Student: The target is a YqzL family protein from Eubacteriales: MKRYEVIWEIFNKCSGNQMRDVFFEEIETDDPDAYVSERFQGYTITPEKNHPAGERIYEIEADGLRQRLSLTEI

The starting binder is a nanobody: ELQLVESGGGLVQAGGSLTVSCAASGRTLSNYASGWSRQAPGKERELVAVIGRRGRTFYADTVKGRFTISRDNAKNTLYLQMNSLKPEDTAMYYCAAAVYGRKAFDYWGQGTQVTVSG

Predicted structure:
């Protein structure tokens, strides 16, 4: 099991509201891709290819809200 | 129990700078996600900036490039450096902290008033 710091961003749909919800979590997993797929089952998940080394970034669309999930090994 | 006390608010001219501080006691602040929210009269409270246990920072779009959040672990204190202040930044500024995995801040200070005159 490896540990990851998870940063979860939920982007607001309101055009006049620029606030984002940002949440910090820690998880343990052998398979971070599987973790993300299970967590966001049924939603569109797009892994980002251009990201800092040691970081995994996923763009998620859920119920019309854009979200981003960042996993960094710790 | 984690307790948060803000200080450093005041009256400042537009274009000026101000640092607000949040002294934490009872627990070690660096074990939490911590940040600043603000509320102007008649408006919803908005997240301004947040810093994680490992130092990752996030900012509201309205303050990016002007505000800097930081944490001094030796002093158990959170800071918000505010530059290029605008009258729109006038608000009560609240320090807040969250346990990792929680979707809301669990601890809040009483706030410190920042007033930016035009």
């Amino acid at each position: 099991m490896k540990r990851y710091e998870v940063i979860w961003e939920i982007f607001n749909k309101c055009s006049g509201n620029q606030m984002r919800d940002v949440f910090f979590e820690e998880i343990e997993t052998d398979d971070p891709d599987a973790y993300v797929s299970e967590r966001f089952q049924g939603y569109t998940i797009t892994p980002e290819k251009n990201h800092p080394a040691g970081e995994r970034i996923y763009e998620i669309e859920a119920d019309g809200l854009r979200q981003r999930l960042s996993l960094t090994e710790i | 129990e984690l307790q948060l006390v803000e200080s450093g608010g005041g009256l400042v001219q537009a274009g000026g700078s101000l640092t607000v501080s949040c002294a934490a006691s009872g627990r070690t602040l660096s074990n939490y996600a911590s940040g600043w929210s603000r509320q102007a009269p008649g408006k919803e409270r908005e997240l301004v900036a947040v810093i994680g246990r490992r130092g990752r920072t996030f900012y509201a779009d309205t303050v990016k490039g002007r505000f800097t959040i930081s944490r001094d672990n030796a002093k158990n204190t959170l800071y918000l450096q505010m530059n290029s202040l605008k009258p729109e930044d006038t608000a009560m500024y609240y320090c807040a902290a969250a346990v990792y995995g929680r979707k809301a801040f669990d601890y809040w200070g009483q706030g410190t008033q920042v007033t930016v005159s035009g």

How does it sit?

Tutor: Every structure and binding effect here is computed, not measured, and numbering is sequential along each chain. The binder lies mainly against the target's strands, where Ile7, Val22 and Phe24 offer nonpolar surface among acidic residues, including Glu5, Glu9, Glu26 and Glu55. Its CDR2 and CDR3 loops make most of the contacts, with help from CDR1 and the framework.

Student: Binder Tyr100, in CDR3, hydrogen-bonds to target Glu5 and rests against Glu5, Phe24, Glu25 and Glu26. Give me a call on Tyr100Leu: keep, cut, or indifferent?

Tutor: Cut; predicted binding worsens greatly, and no reliable pose emerges. Leucine has neither the ring nor the hydroxyl, so it probably cannot replace those interactions.

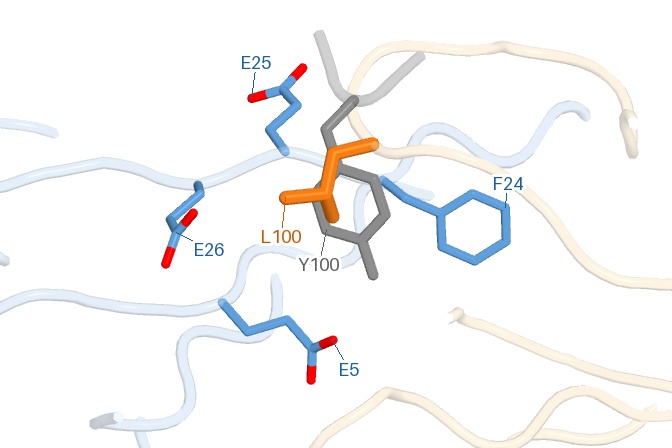
Tyr100Leu, with the old side chain gray, the new one orange, and target Glu5, Phe24, Glu25 and Glu26 blue. Only one of the repeated predictions is pictured each time, with dashes for its possible hydrogen bonds; the text goes by what most predictions agree on, which may be fewer bonds.

Student: Binder Gly52, in CDR2, only grazes target Phe24. Does Gly52Thr strengthen binding?

Tutor: No, predicted binding stays about the same. Threonine hydrogen-bonds to target Glu5 and touches Glu5, Ile7 and Phe24. Losses elsewhere, including binder Tyr59's backbone hydrogen bond to target Arg20, may offset the gains. The starting design remains the reference, our best so far.

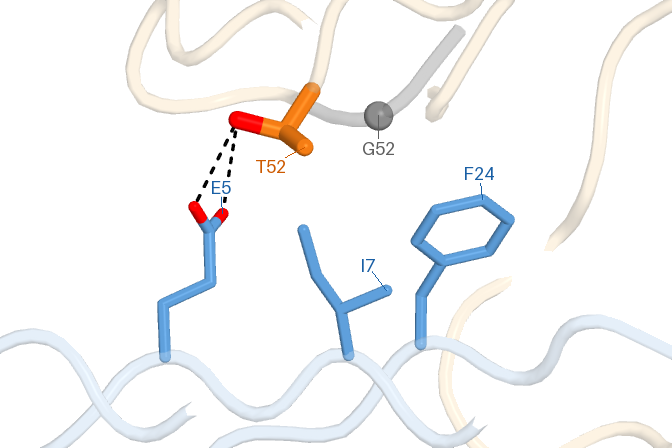
Gly52Thr beside target Glu5, Ile7 and Phe24.

Student: Would Tyr100Arg, replacing the binder ring that lies against target Phe24 and nearby glutamates, bind weaker than the reference, or stronger?

Tutor: Much weaker, by prediction, with no dependable pose. A positive charge might seem suited to glutamates, but it apparently cannot substitute for tyrosine's fit.

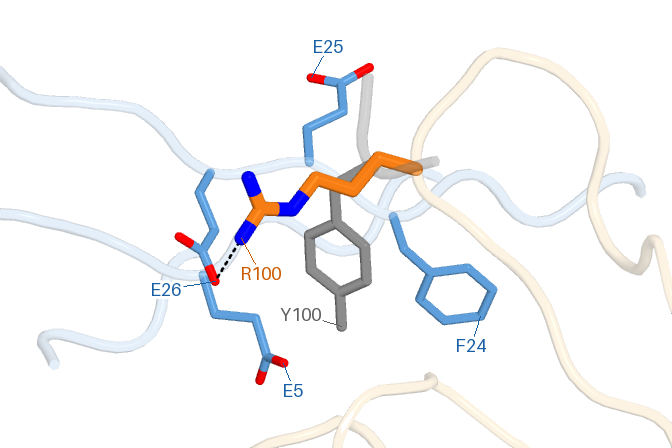
Tyr100Arg beside target Glu5, Phe24, Glu25 and Glu26.

Student: Tyr100Phe removes only the binder hydroxyl that bonds to target Glu5. Pick the word for its binding: stronger or weaker?

Tutor: Weaker, by a large predicted margin, and its placement is uncertain. Since the ring is retained, this points to the hydroxyl as important.

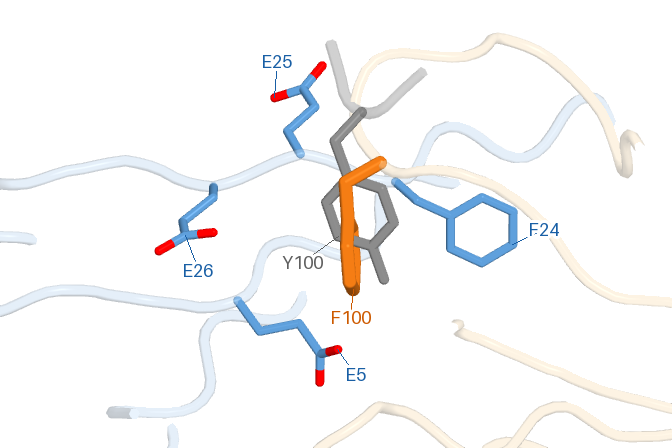
Tyr100Phe with target Glu5, Phe24, Glu25 and Glu26.

Student: Binder Arg53, in CDR2, forms a salt bridge with target Glu26. If we make Arg53Thr, do we lose affinity?

Tutor: Yes, computed affinity falls sharply, leaving no trustworthy pose. Threonine is short and neutral, so losing the bridge is a likely cause.

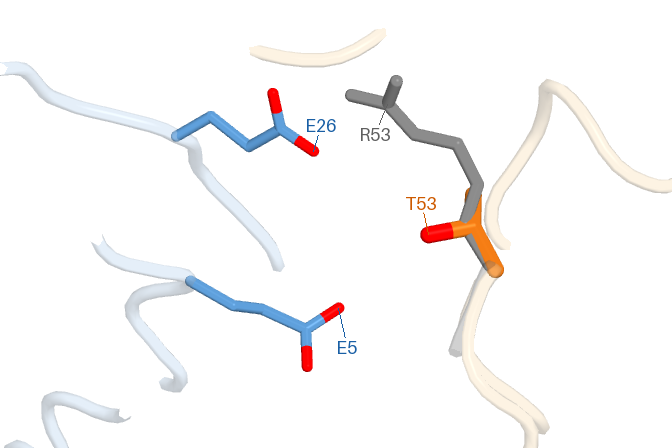
Arg53Thr laid onto the earlier design's pose, with target Glu5 and Glu26.

Student: Next door, binder Arg54 touches target Glu5 and Ile74. Rank Arg54Lys against the reference: which binds more strongly?

Tutor: The reference, as modelled. The binder shifts, and lysine lies against target Thr72 and Ile74, while other CDR2 residues lose contacts with target Ile7, Glu9 and Val22. The charge is unchanged, so side-chain shape probably matters.

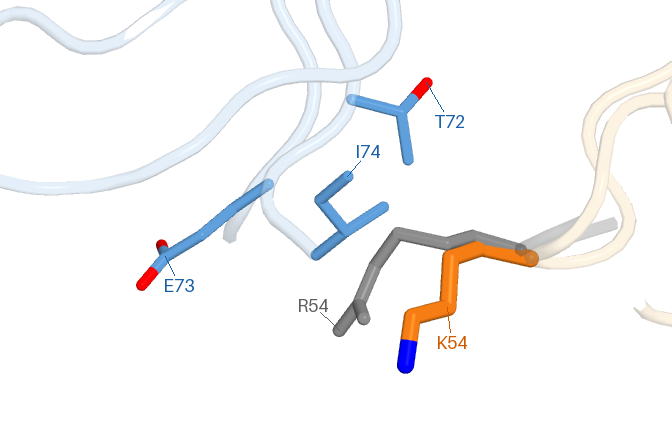
Arg54Lys, with the old binder laid onto the new pose, near target Thr72, Glu73 and Ile74.

Student: Arg53His replaces the binder arginine paired with target Glu26. Keep, cut, or indifferent?

Tutor: Cut; binding is expected to worsen, and the pose is unresolved. Histidine is shorter and mostly uncharged, so, like threonine, it probably cannot sustain the salt bridge.

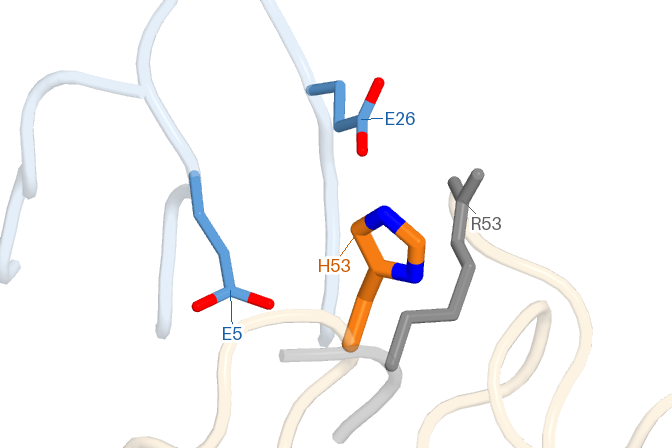
Arg53His beside target Glu5 and Glu26.

Student: Binder Gly101, in CDR3, makes a backbone-to-backbone hydrogen bond with target Phe24. Does Gly101His strengthen binding?

Tutor: No, predicted binding gets weaker, with no clear placement. A side chain may crowd the close approach of the backbones or disfavor a conformation that glycine allows.

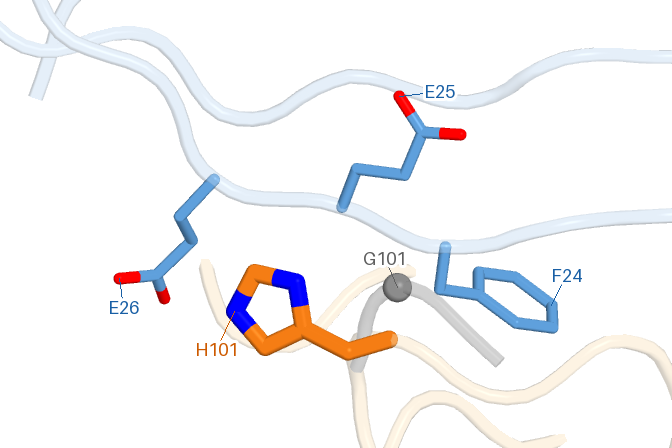
Gly101His with target Phe24, Glu25 and Glu26.

Student: Binder Val50, in CDR2, sits against target Val22 and Phe24. Would Val50Tyr bind weaker than the reference, or stronger?

Tutor: Weaker, the prediction says. Tyrosine touches the same residues, while binder Lys103 loses contact with target Trp8. The extra bulk may disturb the fit, though the contacts give no clear explanation.

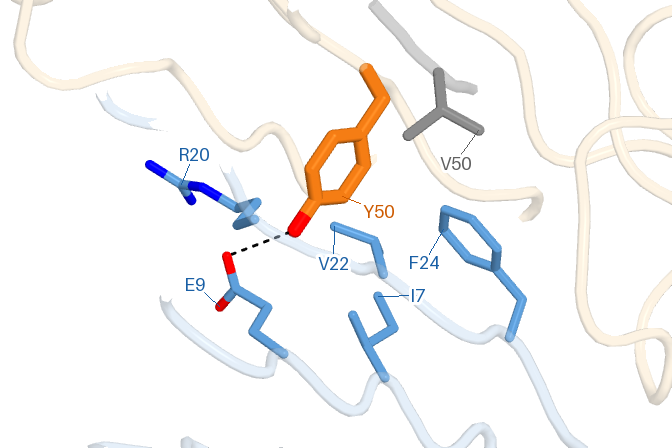
Val50Tyr among target Ile7, Glu9, Arg20, Val22 and Phe24.

Student: Tyr100Trp enlarges the binder ring that meets target Glu5 and Phe24 through Glu26. Which word fits: stronger or weaker?

Tutor: Far weaker in the prediction, without a credible pose. Tryptophan can donate a hydrogen bond, but probably not from where tyrosine's hydroxyl sits.

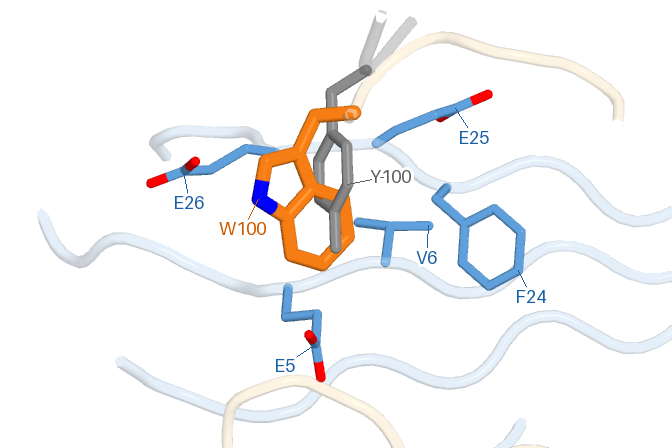
Tyr100Trp with target Glu5, Val6, Phe24, Glu25 and Glu26.

Student: Back to binder Gly52, which just brushes target Phe24. If we make Gly52Phe, do we lose affinity?

Tutor: Yes, predicted affinity drops steeply, and the binder cannot be placed reliably. The space seems to admit threonine but not a large ring.

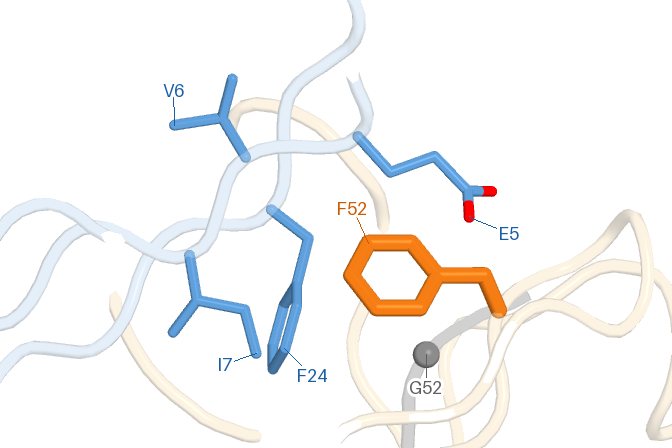
Gly52Phe beside target Glu5, Val6, Ile7 and Phe24.

Student: Tyr100Ile puts a branched side chain where the binder's tyrosine meets target Glu5 and Phe24. Which binds more strongly, variant or reference?

Tutor: The reference, by a wide computed margin. The variant has no convincing pose. As with leucine, nonpolar bulk alone appears insufficient.

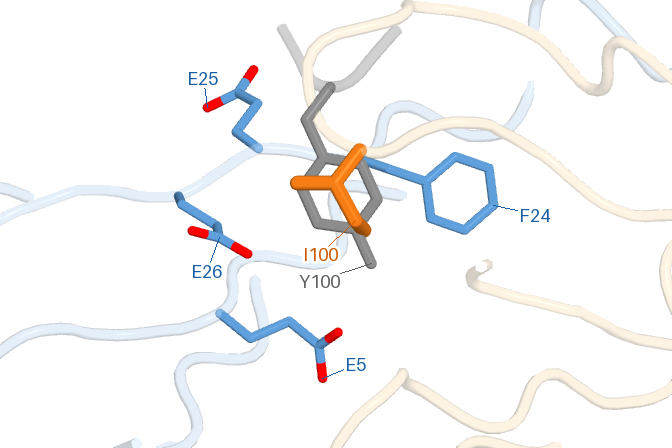
Tyr100Ile near target Glu5, Phe24, Glu25 and Glu26.

Student: Binder Phe58, in CDR2, lies against target Ile7, Glu9, Val22 and Phe24. Your call on Phe58Lys: keep, cut, or indifferent?

Tutor: Keep; predicted binding improves, and this becomes the reference. Lysine still touches target Ile7 and Glu9 and forms salt bridges with Glu9 and Glu55. Binder Arg56 also gains contacts with target Glu5 and Thr72. Lysine probably suits this spot because its hydrocarbon stem preserves some packing while its tip pairs with the acids.

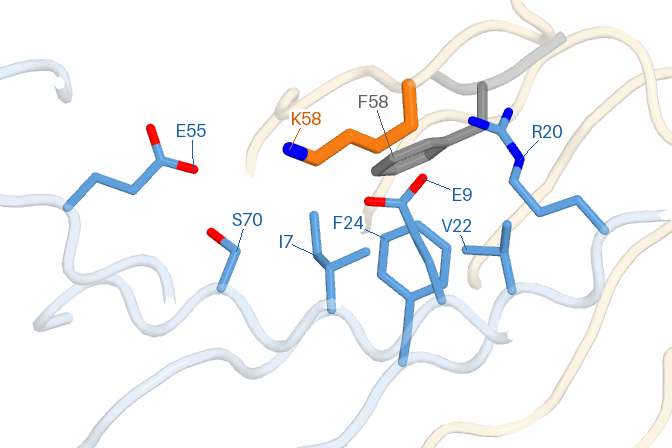
Phe58Lys among target Ile7, Glu9, Val22, Phe24 and Glu55.

Student: With Lys58 carried forward, binder Tyr100 still bonds to target Glu5 and rests on Phe24. Does Tyr100Arg strengthen binding now?

Tutor: No, modelled binding gets much weaker, again without a reliable pose. The new salt bridges apparently cannot make up for the tyrosine.

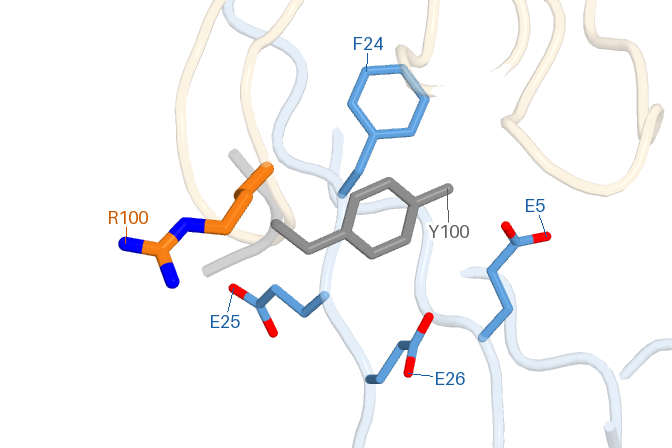
Tyr100Arg with target Glu5, Phe24, Glu25 and Glu26.

Student: And would Tyr100Phe, removing the binder's hydroxyl bond to target Glu5, bind weaker than this reference, or stronger?

Tutor: Much weaker is the prediction, with the pose in doubt. The hydroxyl seems to matter in both backgrounds.

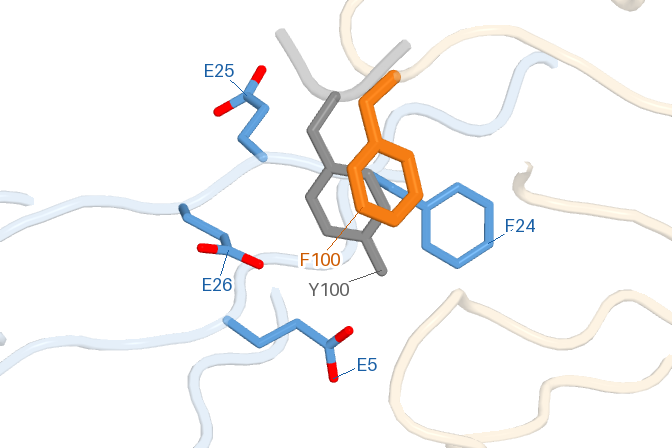
Tyr100Phe beside target Glu5, Phe24, Glu25 and Glu26.

Student: Binder Arg56, in CDR2, now forms salt bridges with target Glu5 and Glu55, touches Ile7, and hydrogen-bonds to Ser70, Thr72 and the Glu5 backbone. Pick the word for Arg56Asn: stronger or weaker?

Tutor: Weaker, as computed. Asparagine hydrogen-bonds to target Glu5 and touches Thr72, but the salt bridges disappear. Spanning these residues probably takes arginine's reach and charge.

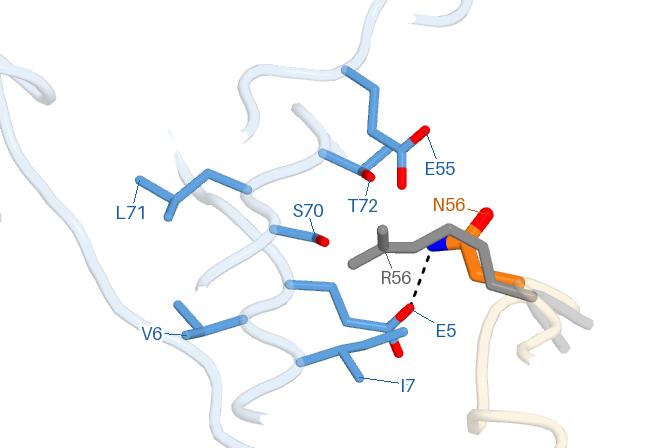
Arg56Asn among target Glu5, Ile7, Glu55, Ser70 and Thr72.

Student: In this reference, binder Arg54 touches only target Ile74. If the replacement is Arg54Tyr, do we lose affinity?

Tutor: No, we are predicted to gain it, so this trial gives a new reference. Tyrosine lies against target Glu5, Glu26 and Ile74 and hydrogen-bonds to Glu26. Target Ser70 now bonds to binder Lys58 instead of Arg56. A ring with a hydroxyl probably fits this surface better than flexible arginine or lysine.

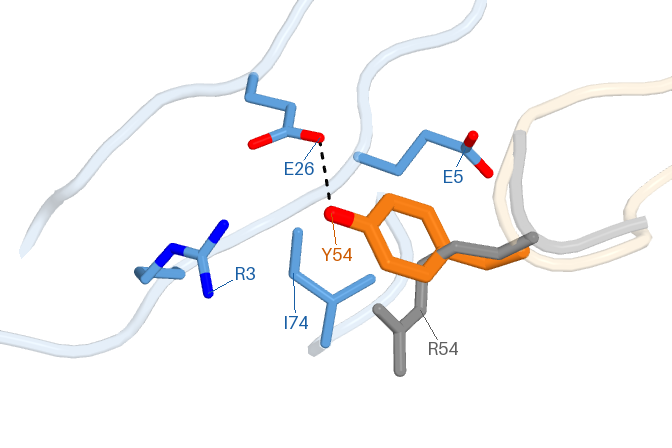
Arg54Tyr beside target Arg3, Glu5, Glu26 and Ile74.

Student: Which design is best overall?

Tutor: The one carrying Phe58Lys and Arg54Tyr: ELQLVESGGGLVQAGGSLTVSCAASGRTLSNYASGWSRQAPGKERELVAVIGRYGRTKYADTVKGRFTISRDNAKNTLYLQMNSLKPEDTAMYYCAAAVYGRKAFDYWGQGTQVTVSG

It is predicted to bind far better than the start, with moderate confidence in its interface. Some details vary between predictions: in the final model, binder Lys58 keeps its salt bridge to target Glu55 but not Glu9, and binder Arg56 contacts only target Thr72.

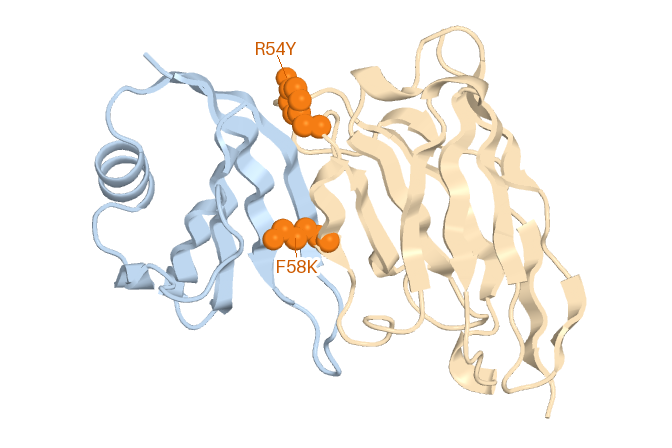
The final complex, target pale blue and binder pale orange, with the Phe58Lys and Arg54Tyr side chains as orange spheres.

Student: So what does this target want from a binder?

Tutor: In CDR3, the predictions favor Tyr100, with its ring on target Phe24 and its hydroxyl at Glu5, and binder Gly101 for backbone pairing. In CDR2, they favor long positive side chains at 53, 56 and 58, near the target's glutamates, and tyrosine at 54, reaching target Glu26 and Ile74. They disfavor large rings at binder positions 50 and 52, shorter neutral residues at 53 and 56, and every replacement tried at 100 and 101. Even on this acidic surface, positive charge appears to help only where the side chain also fits.